# Mutating a minibinder against NAD(P)H oxidoreductase YRKL

The target was NAD(P)H oxidoreductase YRKL from Gammaproteobacteria.

Target sequence: MNVLVVYWHPEPKSFNAALFNQAVNSLESQGHQVKTSDLHAMEFNPTSGRHNFTTVRDPEFFKQQLEEMHATDNDGFAPEIETELQKLEWADLVLFQFPLWWFGLPAVLKGWVDRVFAMARTYGRGRIYETGPSRVKKPCSA

Starting binder sequence: QNYDYVVNGLMALPKDKDDKDKDKDEVIPKPFITKVPESDKPDEEKIDKVIKKIESVAKLVENGDYEKILQEYTVDDDD

In silico complex, binder last:
Amino acid sequence: MNVLVVYWHPEPKSFNAALFNQAVNSLESQGHQVKTSDLHAMEFNPTSGRHNFTTVRDPEFFKQQLEEMHATDNDGFAPEIETELQKLEWADLVLFQFPLWWFGLPAVLKGWVDRVFAMARTYGRGRIYETGPSRVKKPCSA
Amino acid sequence: QNYDYVVNGLMALPKDKDDKDKDKDEVIPKPFITKVPESDKPDEEKIDKVIKKIESVAKLVENGDYEKILQEYTVDDDD
């Protein structure tokens, strides 16, 4: 089974880091295929904007969901986002590993969700991994 | 509670390679949440408990037992 582990913590000696490393090792020892996104080590940029894309749908007014649908149809995601989208599409299971700060996701992990969960590629429009024309709301981590 | 928990969340992604069961995706992939009180240093007993839970959920996903995963999420905590 294909498992994507999305992880953030600033301290490599933390309890979070130990859980991340042992989760990866355990899943692999059970015969699963594992890919990771160690967001702190990647220096993953948490901000959304036009830099998510190589295409432009509307140069005068940015609407992220509309730019995402356009990018889906035109191979228009920035390389770093495309890499994460491919990991997500490959995965059968996603593990999020993180500290609970302020009752929510740490900023970088929330940014990953914001930037990577793209309309038409991961939810909406009834594509090959969506069903039906009346789009069922996918669970947004937010 | 702001900084006192280590959390992992597991999200099963319903994969449909040529889906014939329309709207079966109404089974929303909700994260399976495990909260563990944070320690300053790794606590092997707490790690082992979380890892065993991750392994259990992975088996359910591999077998396609999404209804059983949802049942475990809808049961808040028994003890």
């Amino acid at each position: 089974m294909n498992v994507l582990v999305v992880y953030w913590h600033p301290e490599p000696k933390s309890f979070n880091a130990a859980l991340f490393n042992q989760a990866v090792n355990s899943l692999e020892s059970q015969g699963h295929q594992v890919k990771t996104s160690d967001l702190h080590a990647m220096e993953f940029n948490p901000t959304s904007g036009r830099h998510n894309f190589t295409t432009v749908r509307d140069p005068e007014f940015f609407k992220q969901q509309l730019e995402e649908m356009h990018a889906t149809d035109n191979d228009g995601f920035a390389p770093e986002i495309e890499t994460e989208l491919q990991k997500l599409e490959w995965a059968d299971l996603v593990l999020f590993q993180f500290p609970l700060w302020w009752f929510g996701l740490p900023a970088v992990l929330k940014g990953w969700v914001d930037r990577v969960f793209a309309m038409a590629r991961t939810y909406g429009r009834g594509r090959i991994y969506e069903t039906g024309p009346s789009r069922v709301k996918k669970p947004c981590s937010a | 509670q702001n900084y006192d928990y280590v959390v992992n969340g597991l999200m099963a992604l319903p994969k449909d390679k040529d889906d014939k069961d329309k709207d079966k995706d109404e089974v929303i992939p909700k994260p399976f949440i495990t909260k563990v009180p944070e320690s300053d240093k790794p606590d092997e007993e707490k790690i082992d408990k979380v890892i065993k839970k991750i392994e259990s959920v992975a088996k359910l996903v591999e077998n396609g037992d999404y209804e059983k995963i949802l049942q475990e999420y809808t049961v808040d905590d028994d003890d």

None of these binders was made or assayed, so every structure and outcome here is a computed prediction.

## The strand's end and the loop before the helix

The first mutant changed binder alanine 12 to isoleucine and scored level with the starting design, which remained the incumbent, meaning the best design so far. Ala12, in the binder's first strand, only grazed target Asp92 and Leu93, and isoleucine did the same, so its extra bulk apparently found little to fill. Elsewhere, binder Met11 gained contact with target Phe117 and binder Glu62 with target Met1, while binder Lys15 lost its hydrogen bonds to the target backbone.

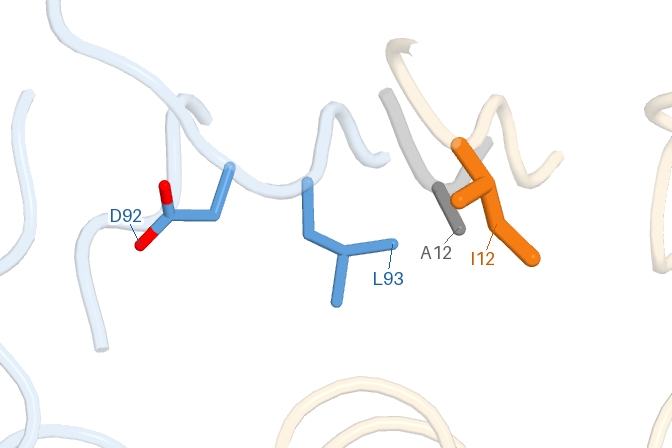
Binder alanine 12 to isoleucine, with the old side chain in gray, the new one in orange, and target Asp92 and Leu93 in blue. Each close-up shows one of several predicted models, with close polar atoms joined by dashes; the discussion ignores those that don't recur across predictions.

Changing binder aspartate 43 to asparagine left predicted affinity about the same, and the mutation was not kept. Asp43, in the loop just before the helix, rested against target Phe15, whereas asparagine only brushed the ring. The two side chains are similar in size and both polar, so the negative charge seemed dispensable.

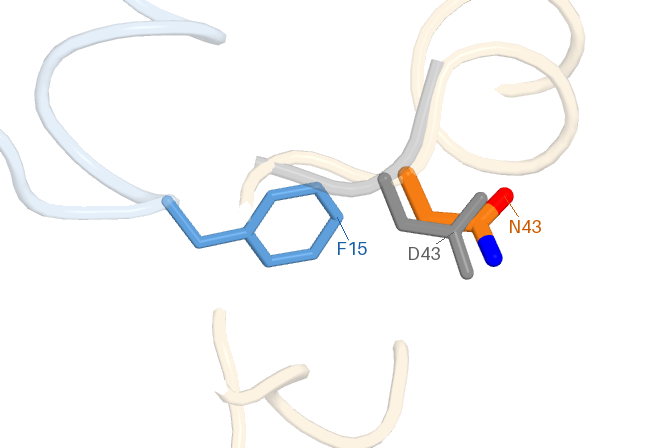
Binder aspartate 43 to asparagine, beside target Phe15.

## The helix face and neighboring strand and loop positions

The next mutant combined leucine 13 to phenylalanine, valine 50 to isoleucine, isoleucine 54 to phenylalanine and glutamate 62 to lysine. It scored below the incumbent. Binder Leu13, in the loop after the strand, had nestled against target Leu88, Ala91 and Val94. On the binder's helix, Val50 had met target Leu19, Ile54 had met target Leu27 and Leu95, and Glu62 had lain at the fringe. The mutant could not be placed reliably on the target. Enlarging several packed side chains may have crowded the interface, but no single mutation could be blamed.

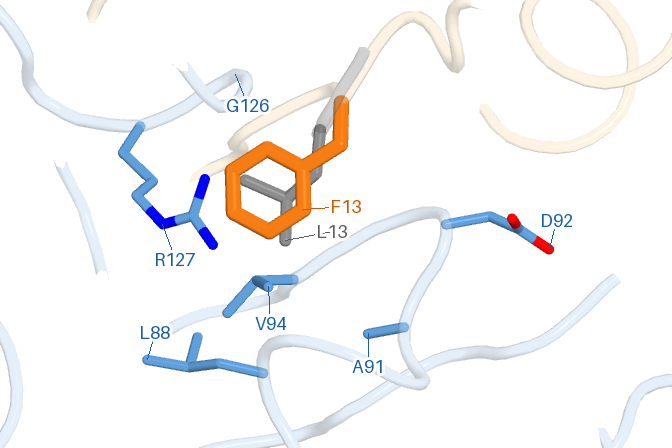
Binder leucine 13 to phenylalanine, with target Leu88, Ala91, Asp92 and Val94.

For isoleucine 47 to tryptophan alone, the predicted effect was strongly negative. From the binder's helix, Ile47 had fitted among target Phe15, Leu19 and Gln22, which line one side of a target helix. With tryptophan, no dependable binding arrangement emerged. Both residues are hydrophobic, so the likely problem was shape, with the broad indole ring too large for the space between the helices.

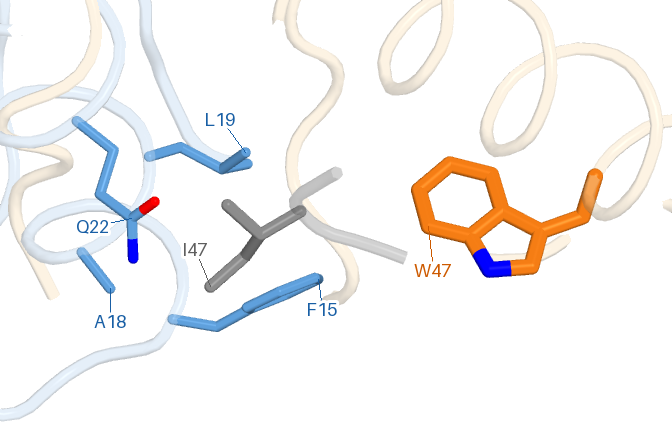
Binder isoleucine 47 to tryptophan, overlaid on the earlier design's pose, with target Phe15, Ala18, Leu19 and Gln22.

Leucine 10 to proline, leucine 13 to valine, isoleucine 51 to phenylalanine and glutamate 62 to histidine together gave much lower predicted affinity. Binder Leu10 had lain against target Leu93 and Leu95, and binder Ile51 against target Gln22 and Ala23. The mutant's contacts were too uncertain to read. Proline lacks a backbone NH and tends to distort strands, making it a plausible culprit, although the accompanying mutations could also have contributed.

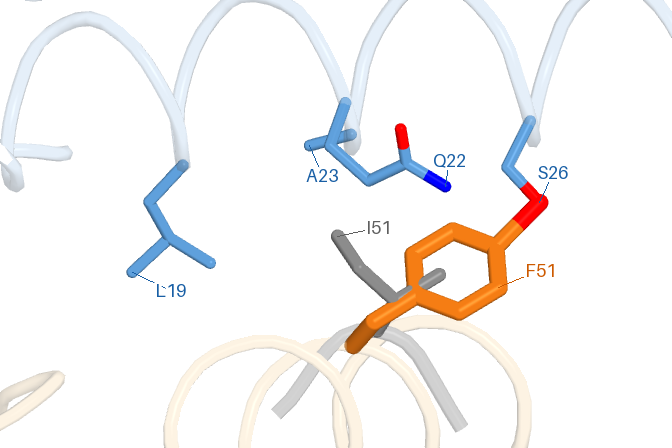
Binder isoleucine 51 to phenylalanine, with target Leu19, Gln22, Ala23 and Ser26.

The aspartate 43 to leucine mutant scored below the incumbent. A greasy side chain might seem a natural replacement for an aspartate touching target Phe15, yet the binder's position became uncertain. Since asparagine had been tolerated, this site may need a short polar residue, perhaps to cap the start of the binder's helix.

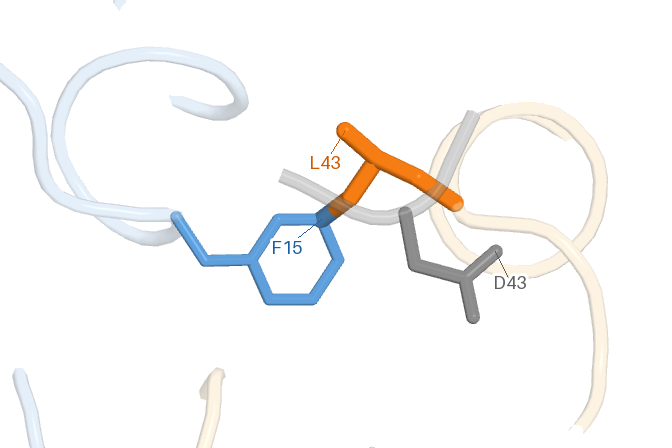
Binder aspartate 43 to leucine, next to target Phe15.

Another mutant carried valine 7 to histidine, leucine 13 to asparagine, proline 29 to valine and isoleucine 51 to tyrosine, and it scored far below the incumbent. Binder Val7 had paired its backbone with target Phe98, hydrogen-bonded to target Gln97 and packed against target Phe98 and Leu100. Binder Pro29, in a loop, had made no lasting contact. No trustworthy complex was predicted. Added polarity at binder positions 7 and 13, or added bulk at 51, could have spoiled the hydrophobic fit.

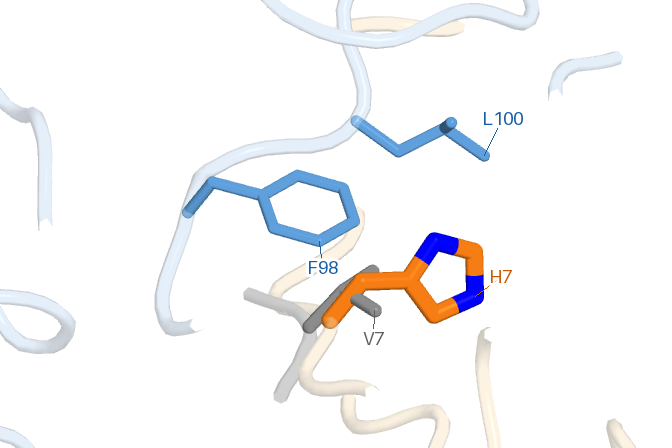
Binder valine 7 to histidine, with target Phe98 and Leu100.

The predicted effect of glutamate 55 to valine was roughly neutral, and the incumbent stayed. On the binder's helix, Glu55 had hydrogen-bonded to target Ser26 and leaned on target Gln30. Valine kept only the Gln30 contact. The hydrogen bond therefore seemed to be worth little, as is common where water can compete for the same groups.

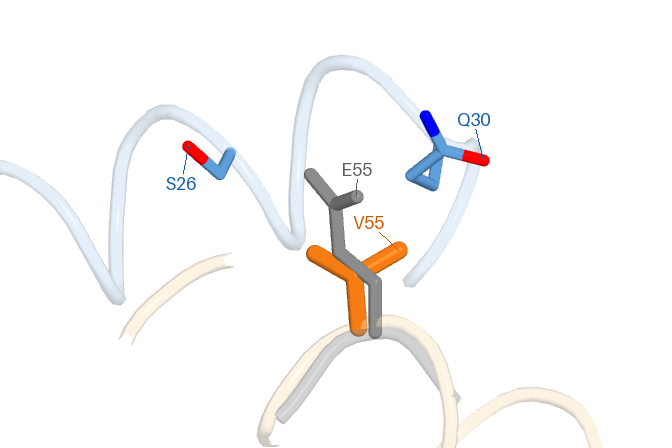
Binder glutamate 55 to valine, with target Ser26 and Gln30.

With valine 6 to lysine, predicted affinity was lower. Val6 had projected from the binder's strand onto target Phe15, Asn16 and Leu19, and the mutant had no well-defined placement. A long, charged side chain was probably hard to accommodate in this largely nonpolar spot, where it would have to shed water.

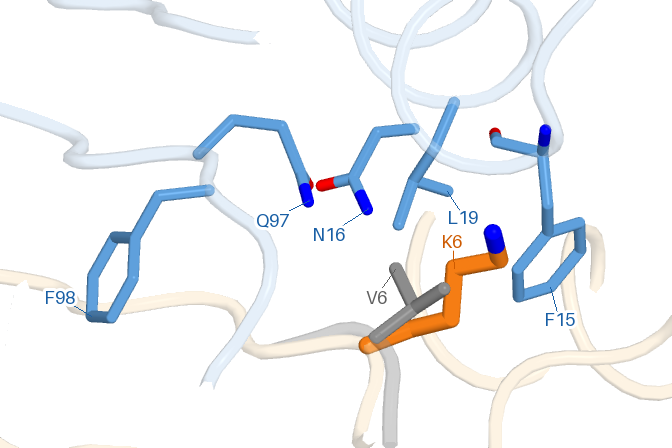
Binder valine 6 to lysine, with target Phe15, Asn16, Leu19, Gln97 and Phe98.

Combining aspartate 43 to asparagine, isoleucine 51 to asparagine, isoleucine 54 to valine and glutamate 62 to proline had a large negative predicted effect. The binder's Ile51 and Ile54 had covered target Gln22, Ala23, Leu27 and Leu95, and their replacements could not be located with confidence. The mutation at 43 had been harmless alone, which pointed toward a weakened hydrophobic face, a proline in the helix, or both.

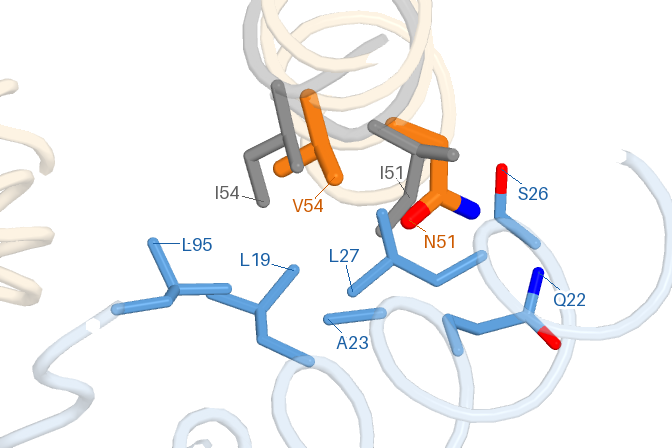
Binder isoleucine 51 to asparagine and isoleucine 54 to valine, with target Leu19, Gln22, Ala23, Ser26, Leu27 and Leu95.

## The helix's far end and the target strand

The valine 61 to isoleucine mutant scored on a par with the incumbent and was not adopted. Binder Val61, late in the helix, touched target Met1, and isoleucine reached target Leu93 as well. There seemed to be room for another methyl group, but the added contact brought no clear advantage.

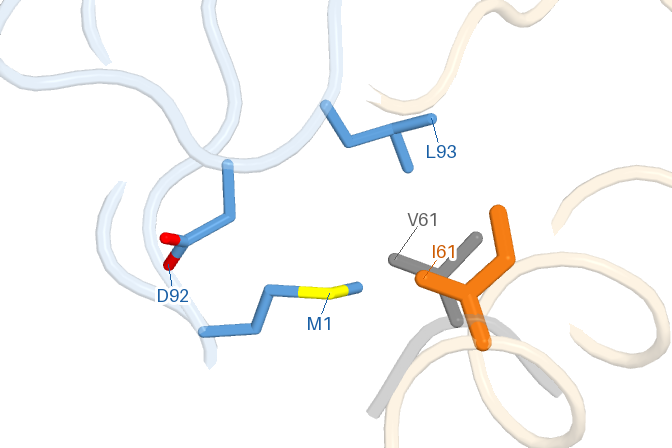
Binder valine 61 to isoleucine, with target Met1, Asp92 and Leu93.

Mutating alanine 58 to proline lowered predicted affinity. Binder Ala58 had made only glancing contact with target Met1, Leu27, His32 and Leu93, yet the mutant lacked a convincing bound arrangement. Proline interrupts helical hydrogen bonding, so the cost probably came from disturbing the helix that presented the neighboring side chains.

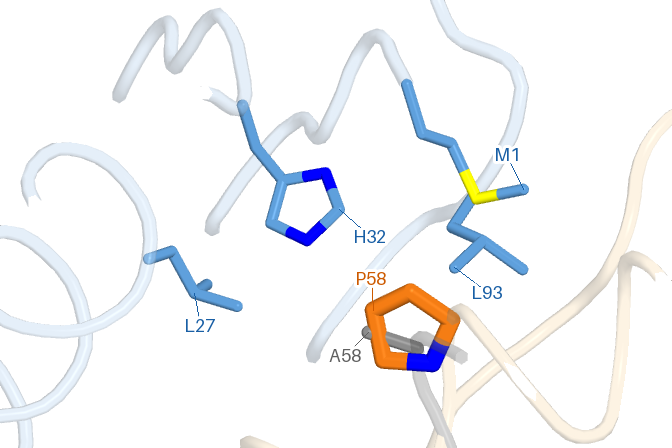
Binder alanine 58 to proline, with target Met1, Leu27, His32 and Leu93.

For leucine 13 to alanine, the predicted effect was negative. Binder Leu13 had combined a backbone hydrogen bond to target Asp92 with side-chain packing against target Leu88, Ala91 and Val94. The alanine mutant's contacts could not be assigned. Alanine can in principle make the same backbone bond, so the missing hydrophobic bulk was the likelier cause.

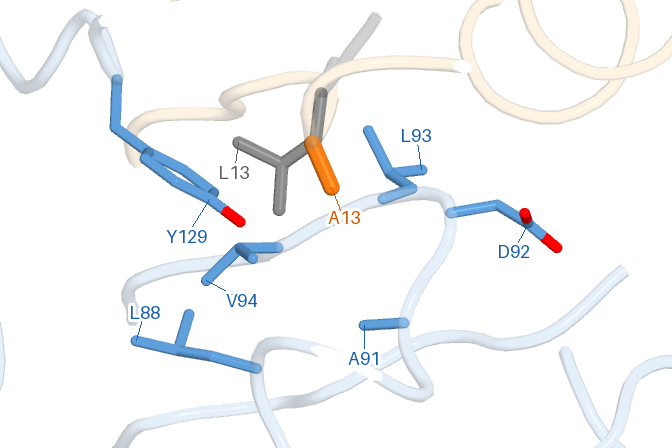
Binder leucine 13 to alanine, with target Leu88, Ala91, Asp92, Leu93 and Val94.

A mutant with asparagine 8 to arginine, glutamate 26 to serine, glutamate 38 to lysine and valine 61 to alanine scored below the incumbent, still the starting design. Binder Asn8 had skimmed target Leu95, Phe96 and Gln97. In the binder's loops, Glu38 had grazed target His9 and Phe15, and Glu26 had no consistent partner. Binder Val61 had touched target Met1. These modest contacts did not explain the result, and the mutant's modelled complex was too uncertain to help.

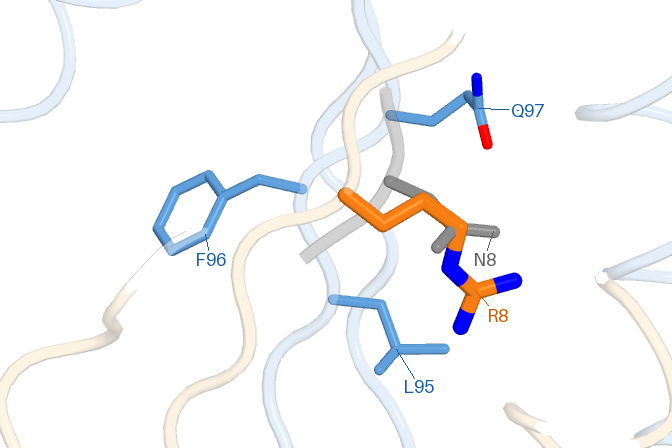
Binder asparagine 8 to arginine, with target Leu95, Phe96 and Gln97.

## Around target Phe15

Changing lysine 46 to leucine gave much higher predicted affinity, and this mutant became the incumbent. Binder Lys46, near the start of the helix, had lain against target Phe15, and leucine kept that partner. The likely benefit was chemical, since leucine offers an aromatic ring a compact hydrocarbon surface with no charged tip to keep hydrated.

The binder also shifted on the target. Its Pro37 reached target Phe15, and its Met11 gained target Val94 and Phe117. Meanwhile binder Val6 left target Leu19, and hydrogen bonds were lost from binder Val7 to target Gln97 and from binder Lys15 to target Trp90. Some of the gain may have come from this resettling.

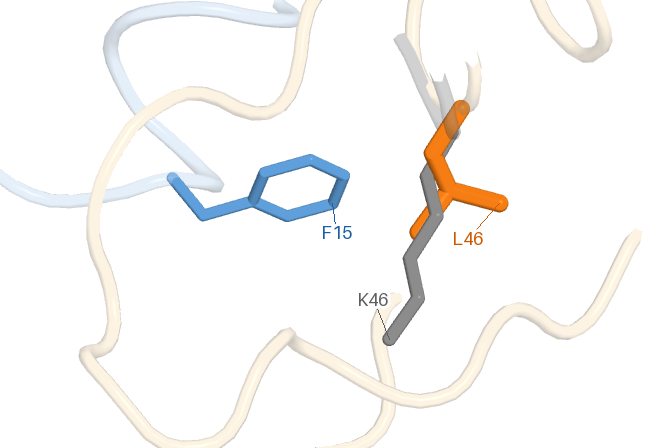
Binder lysine 46 to leucine, beside target Phe15.

## The strand and the loop facing target Asp92

On the Leu46 background, a mutant added aspartate 4 to glutamate, asparagine 8 to serine, lysine 15 to arginine and aspartate 23 to glutamate. It scored above the incumbent and replaced it, carrying all four mutations forward. In the binder's strand, Glu4 brushed target Asn16 where aspartate had made no stable contact, and Ser8 kept a hydrogen bond to target Gln97 that Asn8 had by then formed. In the binder's loop, Arg15 retained lysine's salt bridge to target Asp92 but not its bond to the backbone of target Ala91. Binder Glu23 extended a light contact with target Tyr123 and Gly124 to Gly126 and Arg127.

Elsewhere, binder Val7 regained its bond to target Gln97, and binder Glu44 formed one to target Gln22. Target Phe15 gained binder Pro42 while losing binder Pro37 and a backbone bond with binder Asp40. Several small adjustments may have added up, and none of the mutations could be credited individually.

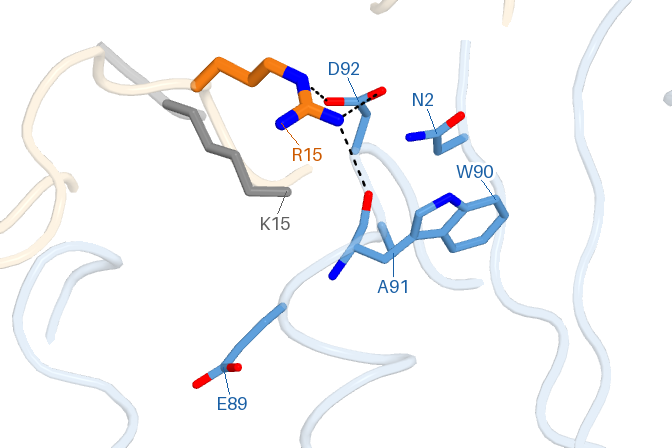
Binder lysine 15 to arginine, with target Asn2, Glu89, Trp90, Ala91 and Asp92.

Leucine 13 to phenylalanine, now made alone, left predicted affinity essentially unchanged and was not kept. In this incumbent, binder Leu13 both hydrogen-bonded through its backbone to target Asp92 and rested against it. Phenylalanine preserved those contacts and added target Leu88 and Val94. Binder Met11 lost target Val94, while binder Glu55 gained a hydrogen bond to target Gln30. Taken with the alanine result, this suggested that position 13 needed a sizable hydrophobic group but was flexible about its shape.

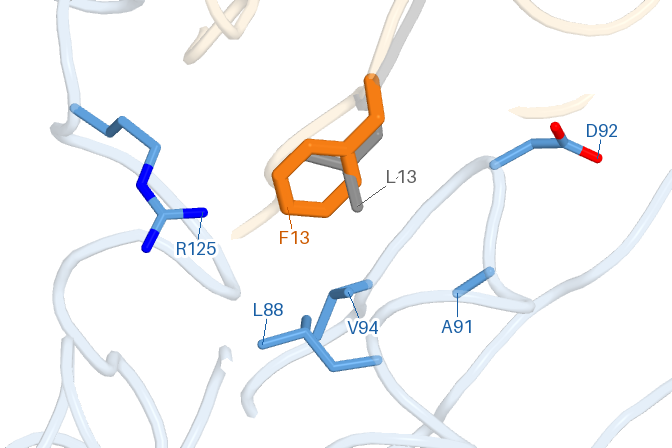
Binder leucine 13 to phenylalanine, with target Leu88, Ala91, Asp92, Val94 and Arg125.

Reverting arginine 15 to lysine had a neutral predicted effect, so arginine stayed. The binder gave up its salt bridge to target Asp92, and lysine instead hydrogen-bonded to the backbone of target Glu89, Trp90 and Ala91. Either positive side chain apparently found adequate partners, which made arginine an unlikely sole source of the earlier gain.

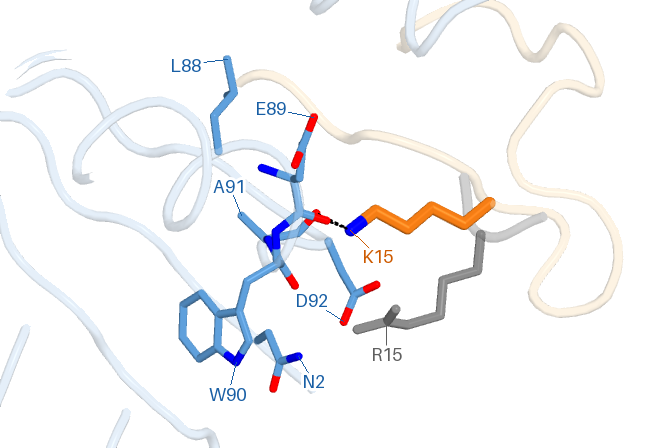
Binder arginine 15 to lysine, with target Glu89, Trp90, Ala91 and Asp92.

The methionine 11 to isoleucine mutant scored about even with the incumbent and did not displace it. This binder strand position kept its backbone pairing with target Val94 and its contact with target Phe96, while its side chain traded target Val94 for Phe117. Binder Leu13 also stopped packing against target Asp92. Both hydrophobic residues seemed to suit this aromatic patch.

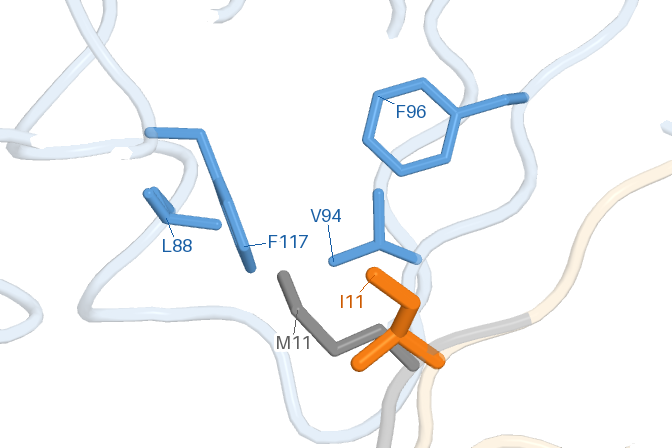
Binder methionine 11 to isoleucine, with target Leu88, Val94, Phe96 and Phe117.

## The whole interface

The best design carried lysine 46 to leucine together with aspartate 4 to glutamate, asparagine 8 to serine, lysine 15 to arginine and aspartate 23 to glutamate. It scored far above the starting design, and its interface was predicted with confidence.

Final binder sequence: QNYEYVVSGLMALPRDKDDKDKEKDEVIPKPFITKVPESDKPDEELIDKVIKKIESVAKLVENGDYEKILQEYTVDDDD

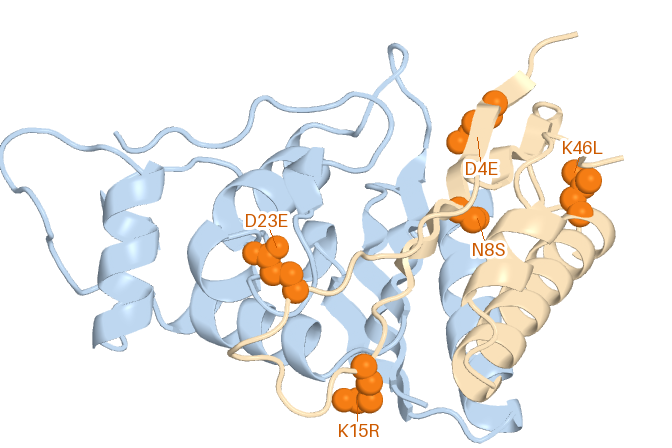
The final complex, with the target in pale blue, the binder in pale orange, and side chains that differ from the start as orange spheres.

The predictions favored a binder that laid a strand along the target's strand and a helix against its helix. Binder Tyr5, Val7, Gly9, Met11 and Leu13 paired their backbones with target Leu100, Phe98, Phe96, Val94 and Asp92, respectively. Nonpolar side chains at binder positions 6, 7, 10 and 11 packed around that pairing. Methionine or isoleucine served at 11, leucine or phenylalanine at 13, and lysine or arginine at 15.

On the binder's helix, the favored face was aliphatic. Leu46 against target Phe15 gave the only gain traced to a single mutation, and binder Ile47, Val50, Ile51 and Ile54 continued the stripe over target Leu19, Ala23, Leu27 and Leu95. Binder position 43 did best with a short polar residue, while 55 tolerated valine and 61 tolerated isoleucine.

The predictions argued against lysine at binder position 6, alanine at 13, leucine at 43, tryptophan at 47 and proline at 58. Other prolines in the strand or helix, and replacements at 51 and 54, also looked risky, although they appeared only in combinations. Overall, the modelled target preferred hydrophobic side chains sized to its surface, presented on an undisturbed strand and helix.